Substitutions in a nanobody designed against a CRM domain protein

The surface we looked at is formed by two helices and the loops beside them, where charged side chains lie among small hydrophobic ones. It belongs to a CRM domain-containing protein from Amylolactobacillus. All the structures and binding outcomes here came out of a model, and none was measured.

The target sequence was: MLNGKQKRYLRSLAMKQRATMQVGKAGITEAVIKQLQNEIEKNELLKISLLQNTVVEPAEVQVEIQATDATIEFVQKIGRNMVFYKRATEPKNRNISAHVGKLK

The starting nanobody was: QVQLVESGGGLVQPGRSLRLSCAASGYTGTIAYMAWYRQAPGKQRELVASITILGPTKYADSVKGRFTISRDNGKNTVYLQMNSLKPEDTAVYYCNVGVLKYWGQGTQVTVSS

Backbone model:
Amino acid sequence: MLNGKQKRYLRSLAMKQRATMQVGKAGITEAVIKQLQNEIEKNELLKISLLQNTVVEPAEVQVEIQATDATIEFVQKIGRNMVFYKRATEPKNRNISAHVGKLK
Amino acid sequence: QVQLVESGGGLVQPGRSLRLSCAASGYTGTIAYMAWYRQAPGKQRELVASITILGPTKYADSVKGRFTISRDNGKNTVYLQMNSLKPEDTAVYYCNVGVLKYWGQGTQVTVSS
Repeated sequence: MLNGKQKRYLRSLAMKQRATMQVGKAGITEAVIKQLQNEIEKNELLKISLLQNTVVEPAEVQVEIQATDATIEFVQKIGRNMVFYKRATEPKNRNISAHVGKLK
Repeated sequence: QVQLVESGGGLVQPGRSLRLSCAASGYTGTIAYMAWYRQAPGKQRELVASITILGPTKYADSVKGRFTISRDNGKNTVYLQMNSLKPEDTAVYYCNVGVLKYWGQGTQVTVSS
């Protein structure tokens, strides 16, 4: 569970990143969730763009993602972008989480 | 104009079962999040059960093992099978779609001897 200092750090990182995933007309599918799981494991911080034509609401996206993996943390919503964080299970991928763990 | 129609409430004795249904109309596509909430007199509305489009479910501790949520994606309909009903299950039950966005009118469930 992230504290306030950790969340502020993650938000600052997310401001510099481009969205790497999109949710469009098809909404949340198993393919979208699988891609999310792979990318968040590799990069730990993930920005998703909700395309204008999507039928899903931001809250539904968050609930579906966290229902799939409760360890995924919601960081923030910036316009139509949503940012999620998960500490990678593979130590070699723990670049962001290595620093997050030092913020107390 | 999303409309939610609940059915299946009623008065039953303790230990009996009821099955609630909620059909959603006016929604484009398949609804991602569907849930049942309840509100007893003098209490706040609480989550009873939820189900997402990919299948994961969540239950309040007080109903685990007794209640089962399910959905029919083709009909945008959510169900709540309520077994082994207790007096403390007495409440108005509300269908929710879109994570607190759309609500039904509610259906009364009363468990009393």

Residues are numbered sequentially along each chain, without an antibody numbering scheme. The model could not settle on a bound position for this starting design, and each step was made on the best design so far.

We began with serine in place of the binder's Ile53, in CDR2, and isoleucine in place of Val99, in CDR3. Relative to the start, the pair weakened the predicted association. One substitution removed hydrophobic surface and the other added a little, but neither design had a reliable pose, so no contact explains the result and neither substitution can be singled out.

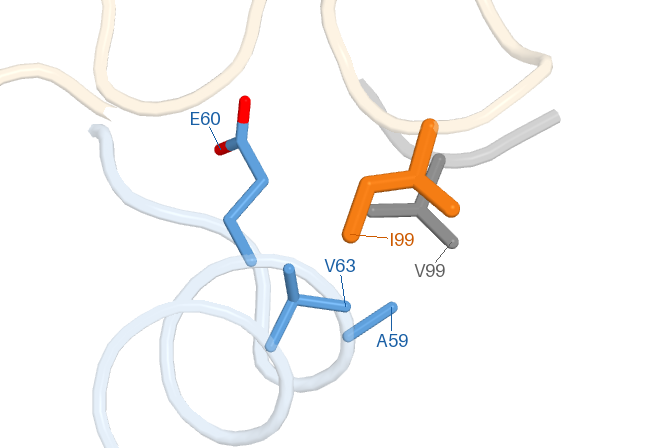
Isoleucine in place of Val99 near the target's Ala59, Glu60 and Val63, with the old side chain gray, the new one orange and target residues blue. Throughout, dashed lines are the polar contacts of just the one model drawn; the description keeps to bonds found in a majority of the models.

Next came tryptophan in place of Tyr27, in CDR1. Given this substitution, the model expected diminished binding. The larger ring still left the nanobody without a dependable placement, so there were no contacts to compare.

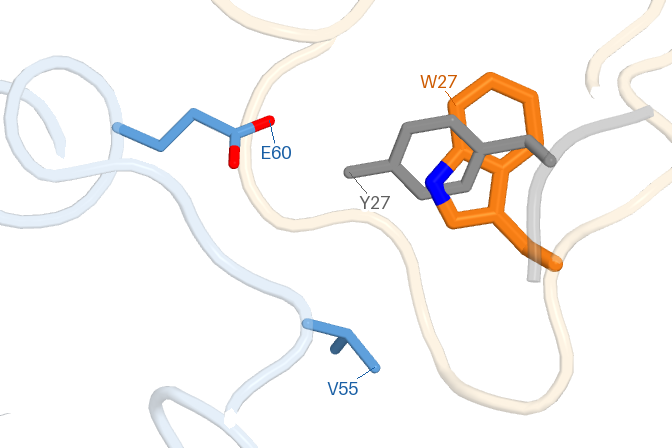
Tryptophan in place of Tyr27, with the target's Val55 and Glu60.

We stayed in CDR1 with histidine in place of Tyr33. For predicted binding this was beneficial, and we carried it forward. A credible pose now appeared, with His33 resting against the target's Glu60 and Val63 and its backbone hydrogen bonded to Glu60. The smaller ring may have let the loop come close enough to make that bond.

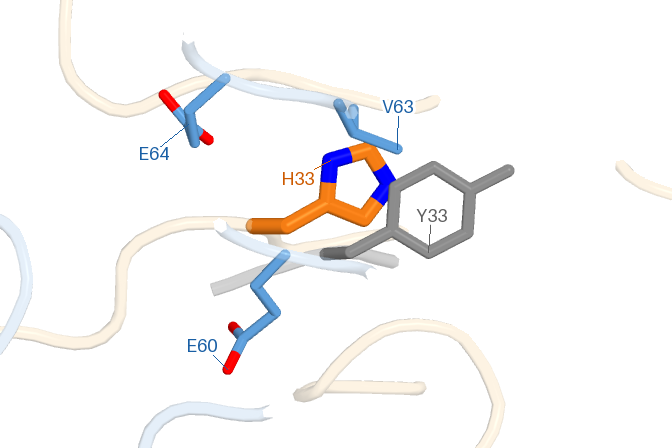
Histidine in place of Tyr33, with the target's Glu60, Val63 and Glu64.

In CDR3 we then tried tyrosine in place of Lys101. Against the best design so far, it greatly weakened the modelled association. The lysine had lain along the target's Glu57 and formed a salt bridge with it. Tyrosine carries no positive charge, which plausibly explains why the pose became uncertain.

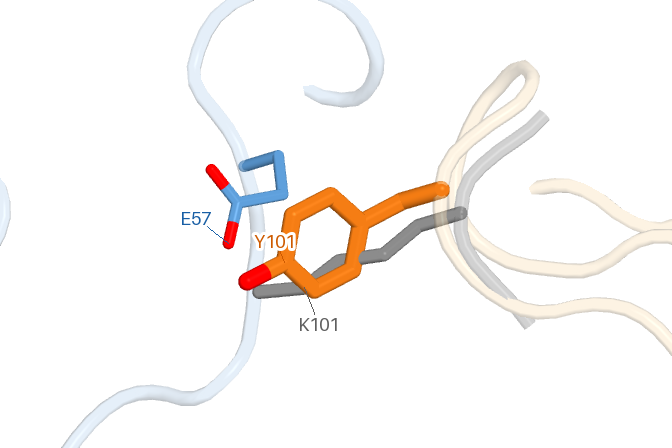
Tyrosine in place of Lys101, with the target's Glu57.

The next step put asparagine in place of Thr52, in CDR2. The model expected much poorer binding. Threonine had sat against the target's Glu64, whereas the variant had no trustworthy pose. Both side chains are polar, so the compact, branched shape of threonine may have been what mattered.

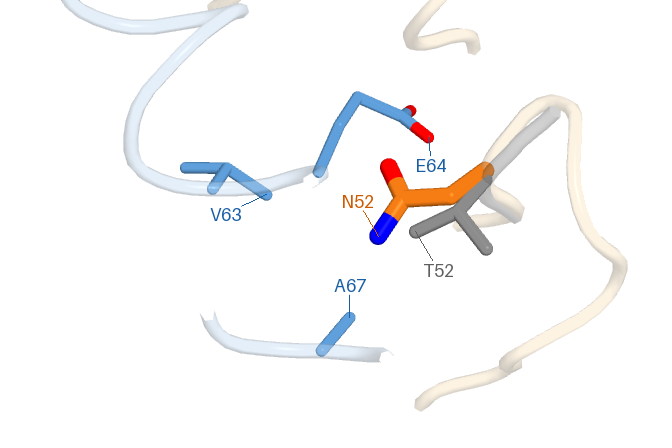
Asparagine in place of Thr52, laid onto the earlier pose, with the target's Val63, Glu64 and Ala67.

We then combined isoleucine in place of Leu54, in CDR2, with tyrosine in place of Gly98, in CDR3. The combination was strongly detrimental to predicted binding. Leu54 had nestled against the target's Glu30 and Ile33, while Gly98 only grazed Glu57 and Glu60. Moving the branch point of the leucine or crowding the glycine's position could each have unseated the binder, and this step could not separate the two.

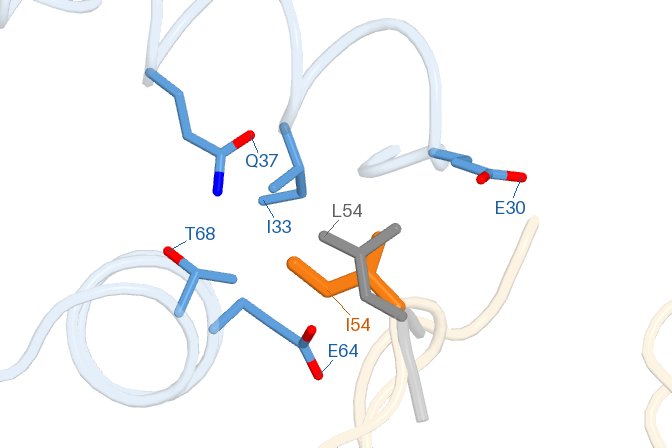
Isoleucine in place of Leu54, laid onto the earlier pose, with the target's Glu30, Ile33, Gln37, Glu64 and Thr68.

Back in CDR3, we tried histidine in place of Lys101. This sharply weakened the computed association. The salt bridge to the target's Glu57 gave way to no clear placement at all. Histidine is shorter than lysine and mostly uncharged at neutral pH, so it was probably a poor partner for that carboxylate.

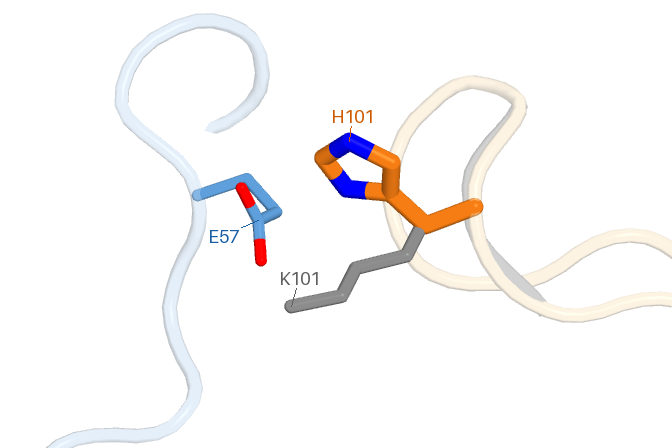
Histidine in place of Lys101, laid onto the earlier pose, with the target's Glu57.

Then came aspartate in place of Gly98, on its own. The model expected reduced binding and could no longer place the nanobody with confidence. Glycine had just brushed the target's Glu57 and Glu60, so aspartate likely brought both bulk and a repelling charge up to those acids.

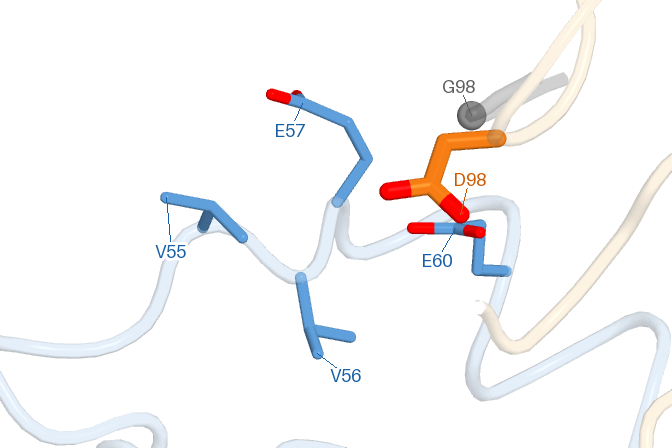
Aspartate in place of Gly98, laid onto the earlier pose, with the target's Val55, Val56, Glu57 and Glu60.

We also tried aspartate in place of Leu54. For predicted binding, this was very harmful. Leucine had covered the target's Ile33 and lain against Glu30, and the variant kept no reliable pose. A carboxylate would be expected to suit neither the hydrophobic neighbour nor the acidic one.

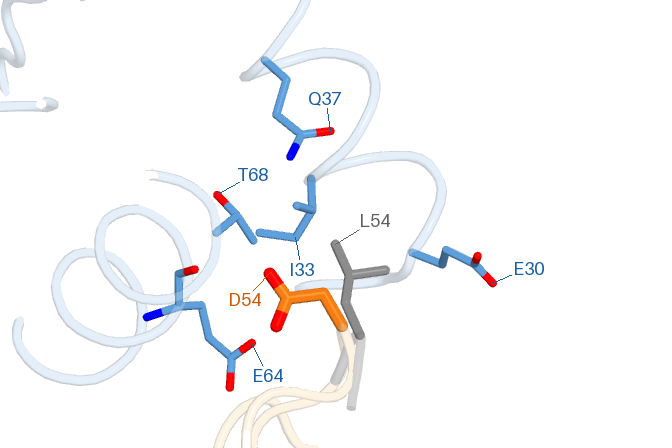
Aspartate in place of Leu54, laid onto the earlier pose, with the target's Glu30, Ile33, Gln37, Glu64 and Thr68.

The following step put asparagine in place of Lys101. Compared with the best design so far, the modelled association was far weaker, and the pose was again in doubt. An amide can donate hydrogen bonds, but it cannot replace a salt bridge to the target's Glu57. A ring and now a small polar group had both fallen short, which pointed to lysine's charge and reach.

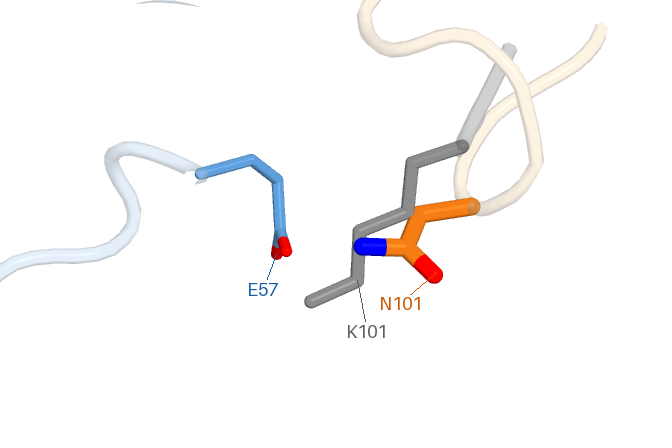
Asparagine in place of Lys101, laid onto the earlier pose, with the target's Glu57.

In CDR1 we tried lysine in place of Ala32. The model expected greatly diminished binding. Alanine's methyl group had fitted against the target's Ile28 and Glu64, and with lysine no convincing pose remained. A positive charge might seem welcome near a glutamate, but there was probably no room for so long a side chain.

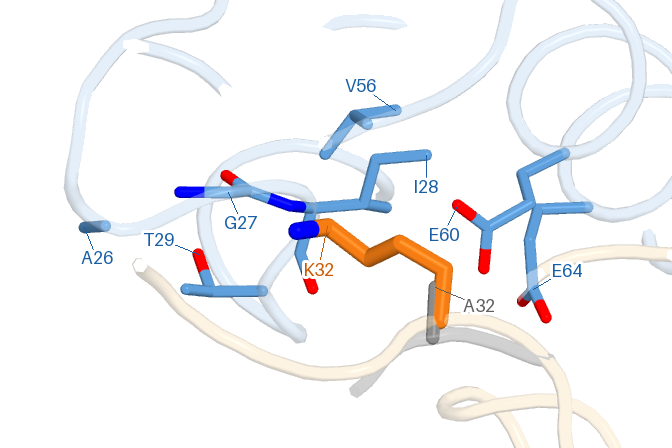
Lysine in place of Ala32, laid onto the earlier pose, with target residues including Ile28, Glu60 and Glu64.

Next was glycine in place of Leu100, in CDR3. This benefited predicted binding, and it joined His33 in the best design so far. Neither residue made a lasting contact with the target, although elsewhere the binder's Ile53 came to rest against the target's Glu30. The local contacts do not explain the gain, and perhaps a more flexible CDR3 let the nanobody settle differently.

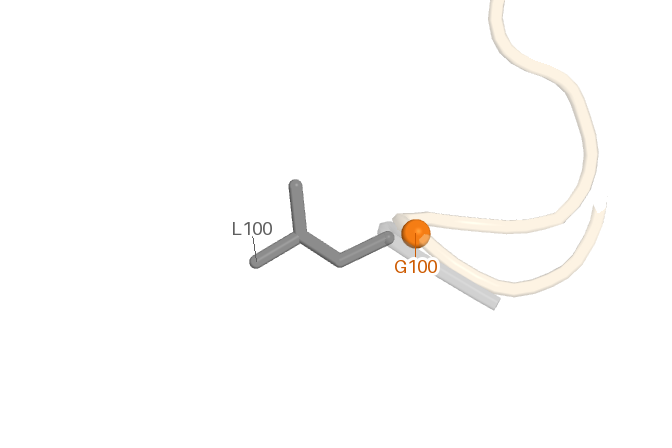
Glycine in place of Leu100, with no target residue close enough to draw.

On either side of position 98's bond to 99, we then put asparagine in place of Gly98 and glutamate in place of Val99. Together they greatly weakened the predicted association and left the pose unresolved. Gly98 had skimmed the target's Glu60, and Val99 had sat against Ala59, Glu60 and Val63. Glutamate seems ill suited to that partly hydrophobic, partly acidic patch, but the added bulk at position 98 may also have contributed.

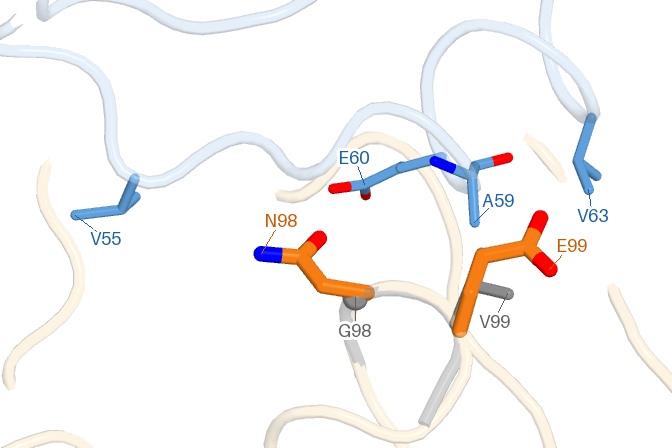
Glutamate in place of Val99 and asparagine in place of Gly98, laid onto the earlier pose, with the target's Val55, Ala59, Glu60 and Val63.

The next pair was tryptophan in place of Gly29, in CDR1, and tyrosine in place of Pro56, in CDR2. The model expected greatly improved binding, and we kept both. Glycine had made only glancing contact with the target's Lys25 and Ala26, whereas tryptophan lay against Ala26 and Val55. Proline had scarcely reached the target's Ala67, whereas tyrosine covered Ala67 and Thr68.

Nearby, the binder's Thr30 gained a hydrogen bond to the backbone of the target's Ala26 and contact with Ile28 and Thr29, while the binder's Tyr27 let go of Val55. The rings apparently covered surface that smaller residues had left open, though this step alone could not divide the credit.

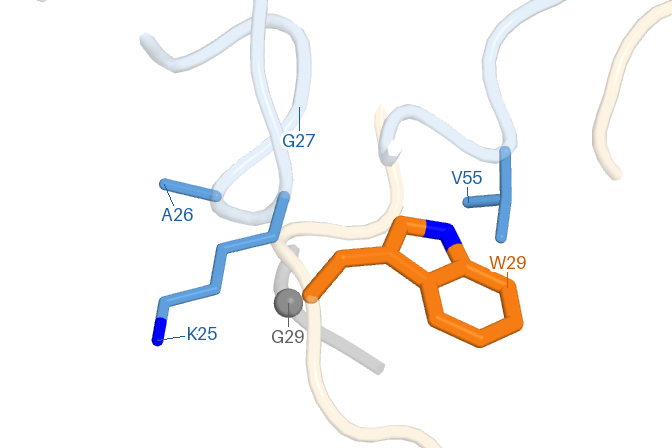
Tryptophan in place of Gly29, with the target's Lys25, Ala26, Gly27 and Val55.

On that design we tried lysine in place of His33. It was severely detrimental to modelled binding. Histidine had been lying against the target's Glu60 and Val63, with its backbone hydrogen bonded to Glu60 and Glu64, and the variant could not be placed reliably. Since tyrosine had also done less well, the site seemed to favor a compact ring over either a larger ring or a long charged chain.

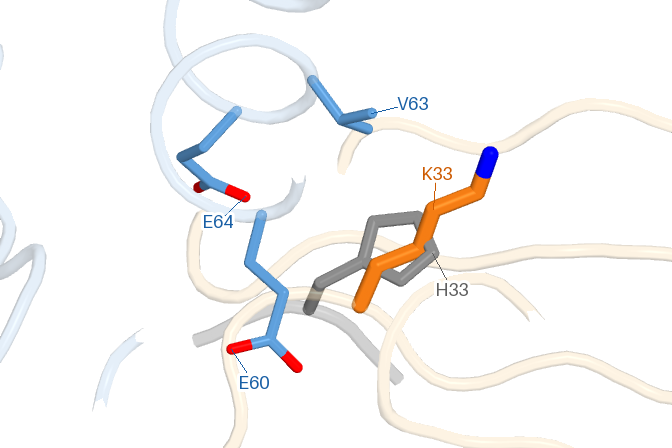
Lysine in place of His33, with the target's Glu60, Val63 and Glu64.

We then paired tryptophan in place of Ala32 with lysine in place of Thr52. Relative to the best design so far, the computed association was much weaker, with no dependable pose. Both original residues had touched the target's Glu64, and Ala32 had touched Ile28 too. Crowding was a likely cause, although we could not assign it to either substitution.

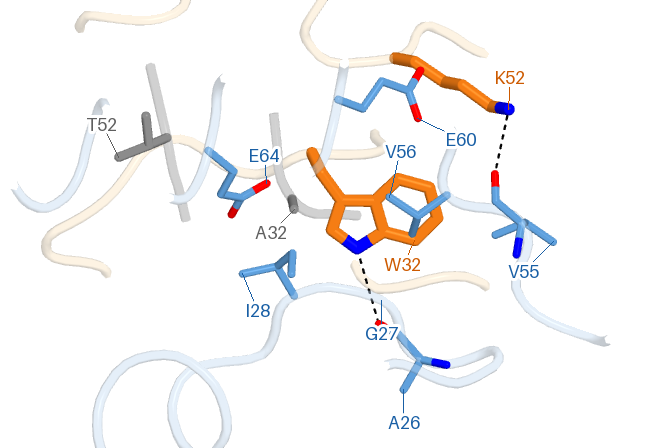
Tryptophan in place of Ala32 and lysine in place of Thr52, with target residues including Ile28, Glu60 and Glu64.

Another step put isoleucine in place of Thr52. The model expected far poorer binding, and the fit against the target's Glu64 gave way to an uncertain pose. Isoleucine keeps the branch of threonine but is larger and has no hydroxyl. Taken with asparagine, this suggested that the position needed small size and the hydroxyl-bearing shape, with neither branching nor polarity being enough.

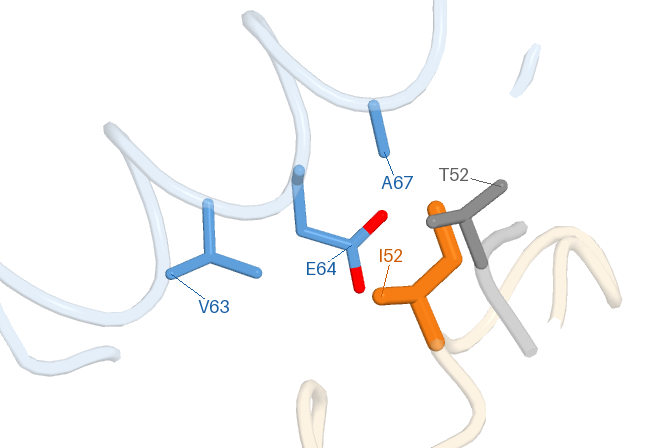
Isoleucine in place of Thr52, with the target's Val63, Glu64 and Ala67.

Then we tried alanine in place of Tyr56. As far as predicted binding went, this was about neutral, and tyrosine stayed. Alanine only grazed the target's Ala67 and Thr68. Elsewhere, the binder's His33 gained a hydrogen bond to Glu64 and Thr52 reached Ala67, while Thr30 lost its Ile28 contact and a hydrogen bond to Ala26, and His33 lost its backbone bond to Glu60. The tyrosine ring therefore looked dispensable. That suggested Trp29 had supplied much of the earlier gain, though removing the proline may also have helped.

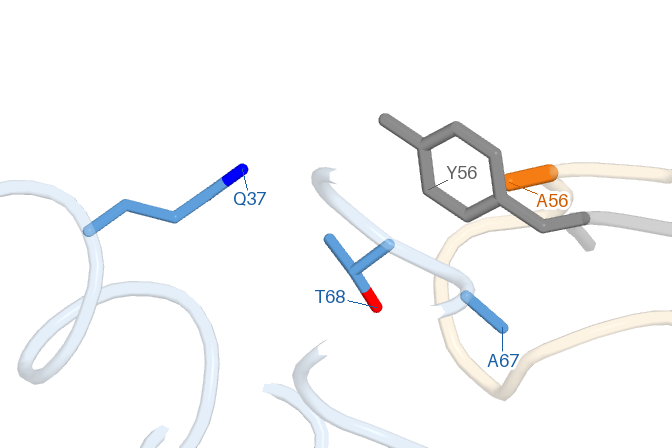
Alanine in place of Tyr56, with the target's Gln37, Ala67 and Thr68.

In the same loop we tried tyrosine in place of Leu54. This greatly weakened the predicted association. Leucine had by now been lying against the target's Glu30, Ile33 and Lys34, and with tyrosine the model lost confidence in the pose. Considering aspartate as well, this spot seemed to need a hydrophobic side chain of about leucine's size and shape.

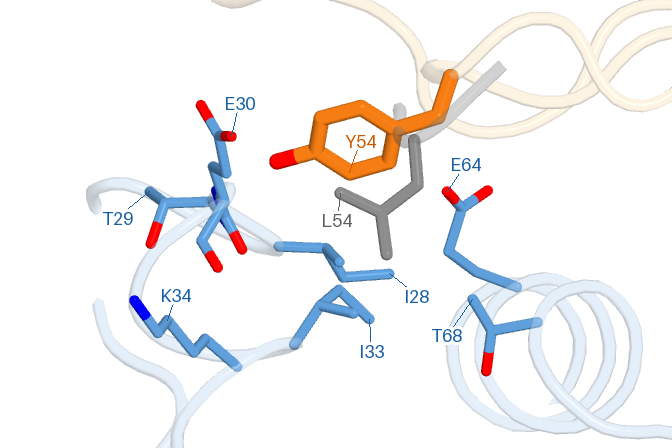
Tyrosine in place of Leu54, with target residues including Glu30, Ile33 and Lys34.

The best design overall carried Trp29, His33, Tyr56 and Gly100. Its predicted binding was far better than that of the start, although the model was only moderately confident of the interface.

Its sequence was: QVQLVESGGGLVQPGRSLRLSCAASGYTWTIAHMAWYRQAPGKQRELVASITILGYTKYADSVKGRFTISRDNGKNTVYLQMNSLKPEDTAVYYCNVGVGKYWGQGTQVTVSS

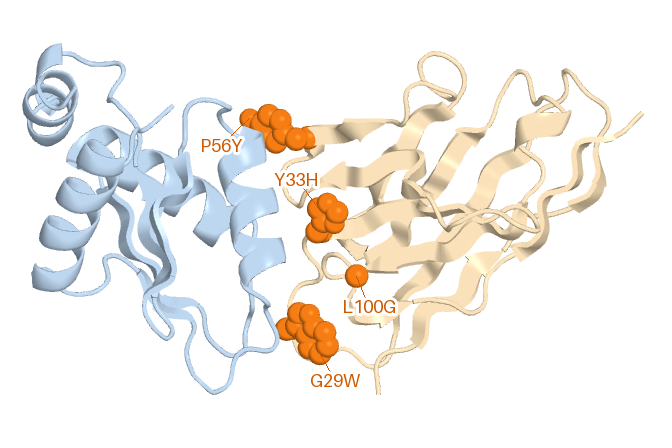
The whole final complex, with the target pale blue, the binder pale orange and the side chains that differ from the start as orange spheres.

So what did this target want? In CDR1, the predictions favored a large aromatic residue at position 29 over the target's Ala26 and Val55, with Thr30 hydrogen bonded to the backbone of Ala26. They favored a small alanine at 32 against Ile28, and histidine at 33, with its backbone bonded to Glu60 and Glu64.

In CDR2, they favored threonine at 52 beside the target's Glu64, and the aliphatic Ile53 and Leu54 over Glu30 and Ile33, while position 56 accepted either tyrosine or alanine. In CDR3, they favored glycine at 98 and 100, valine at 99 against the target's Ala59 and Val63, and lysine at 101 for the salt bridge to Glu57.

The predictions argued against extra bulk at binder positions 32, 52, 54 and 98, against acidic side chains facing the target's glutamates, and against giving up Lys101. They did not reward positive charge everywhere, since lysine at 32 or 33 fared much worse. On this acidic surface, the model favored charge only where the side chain also seemed to fit.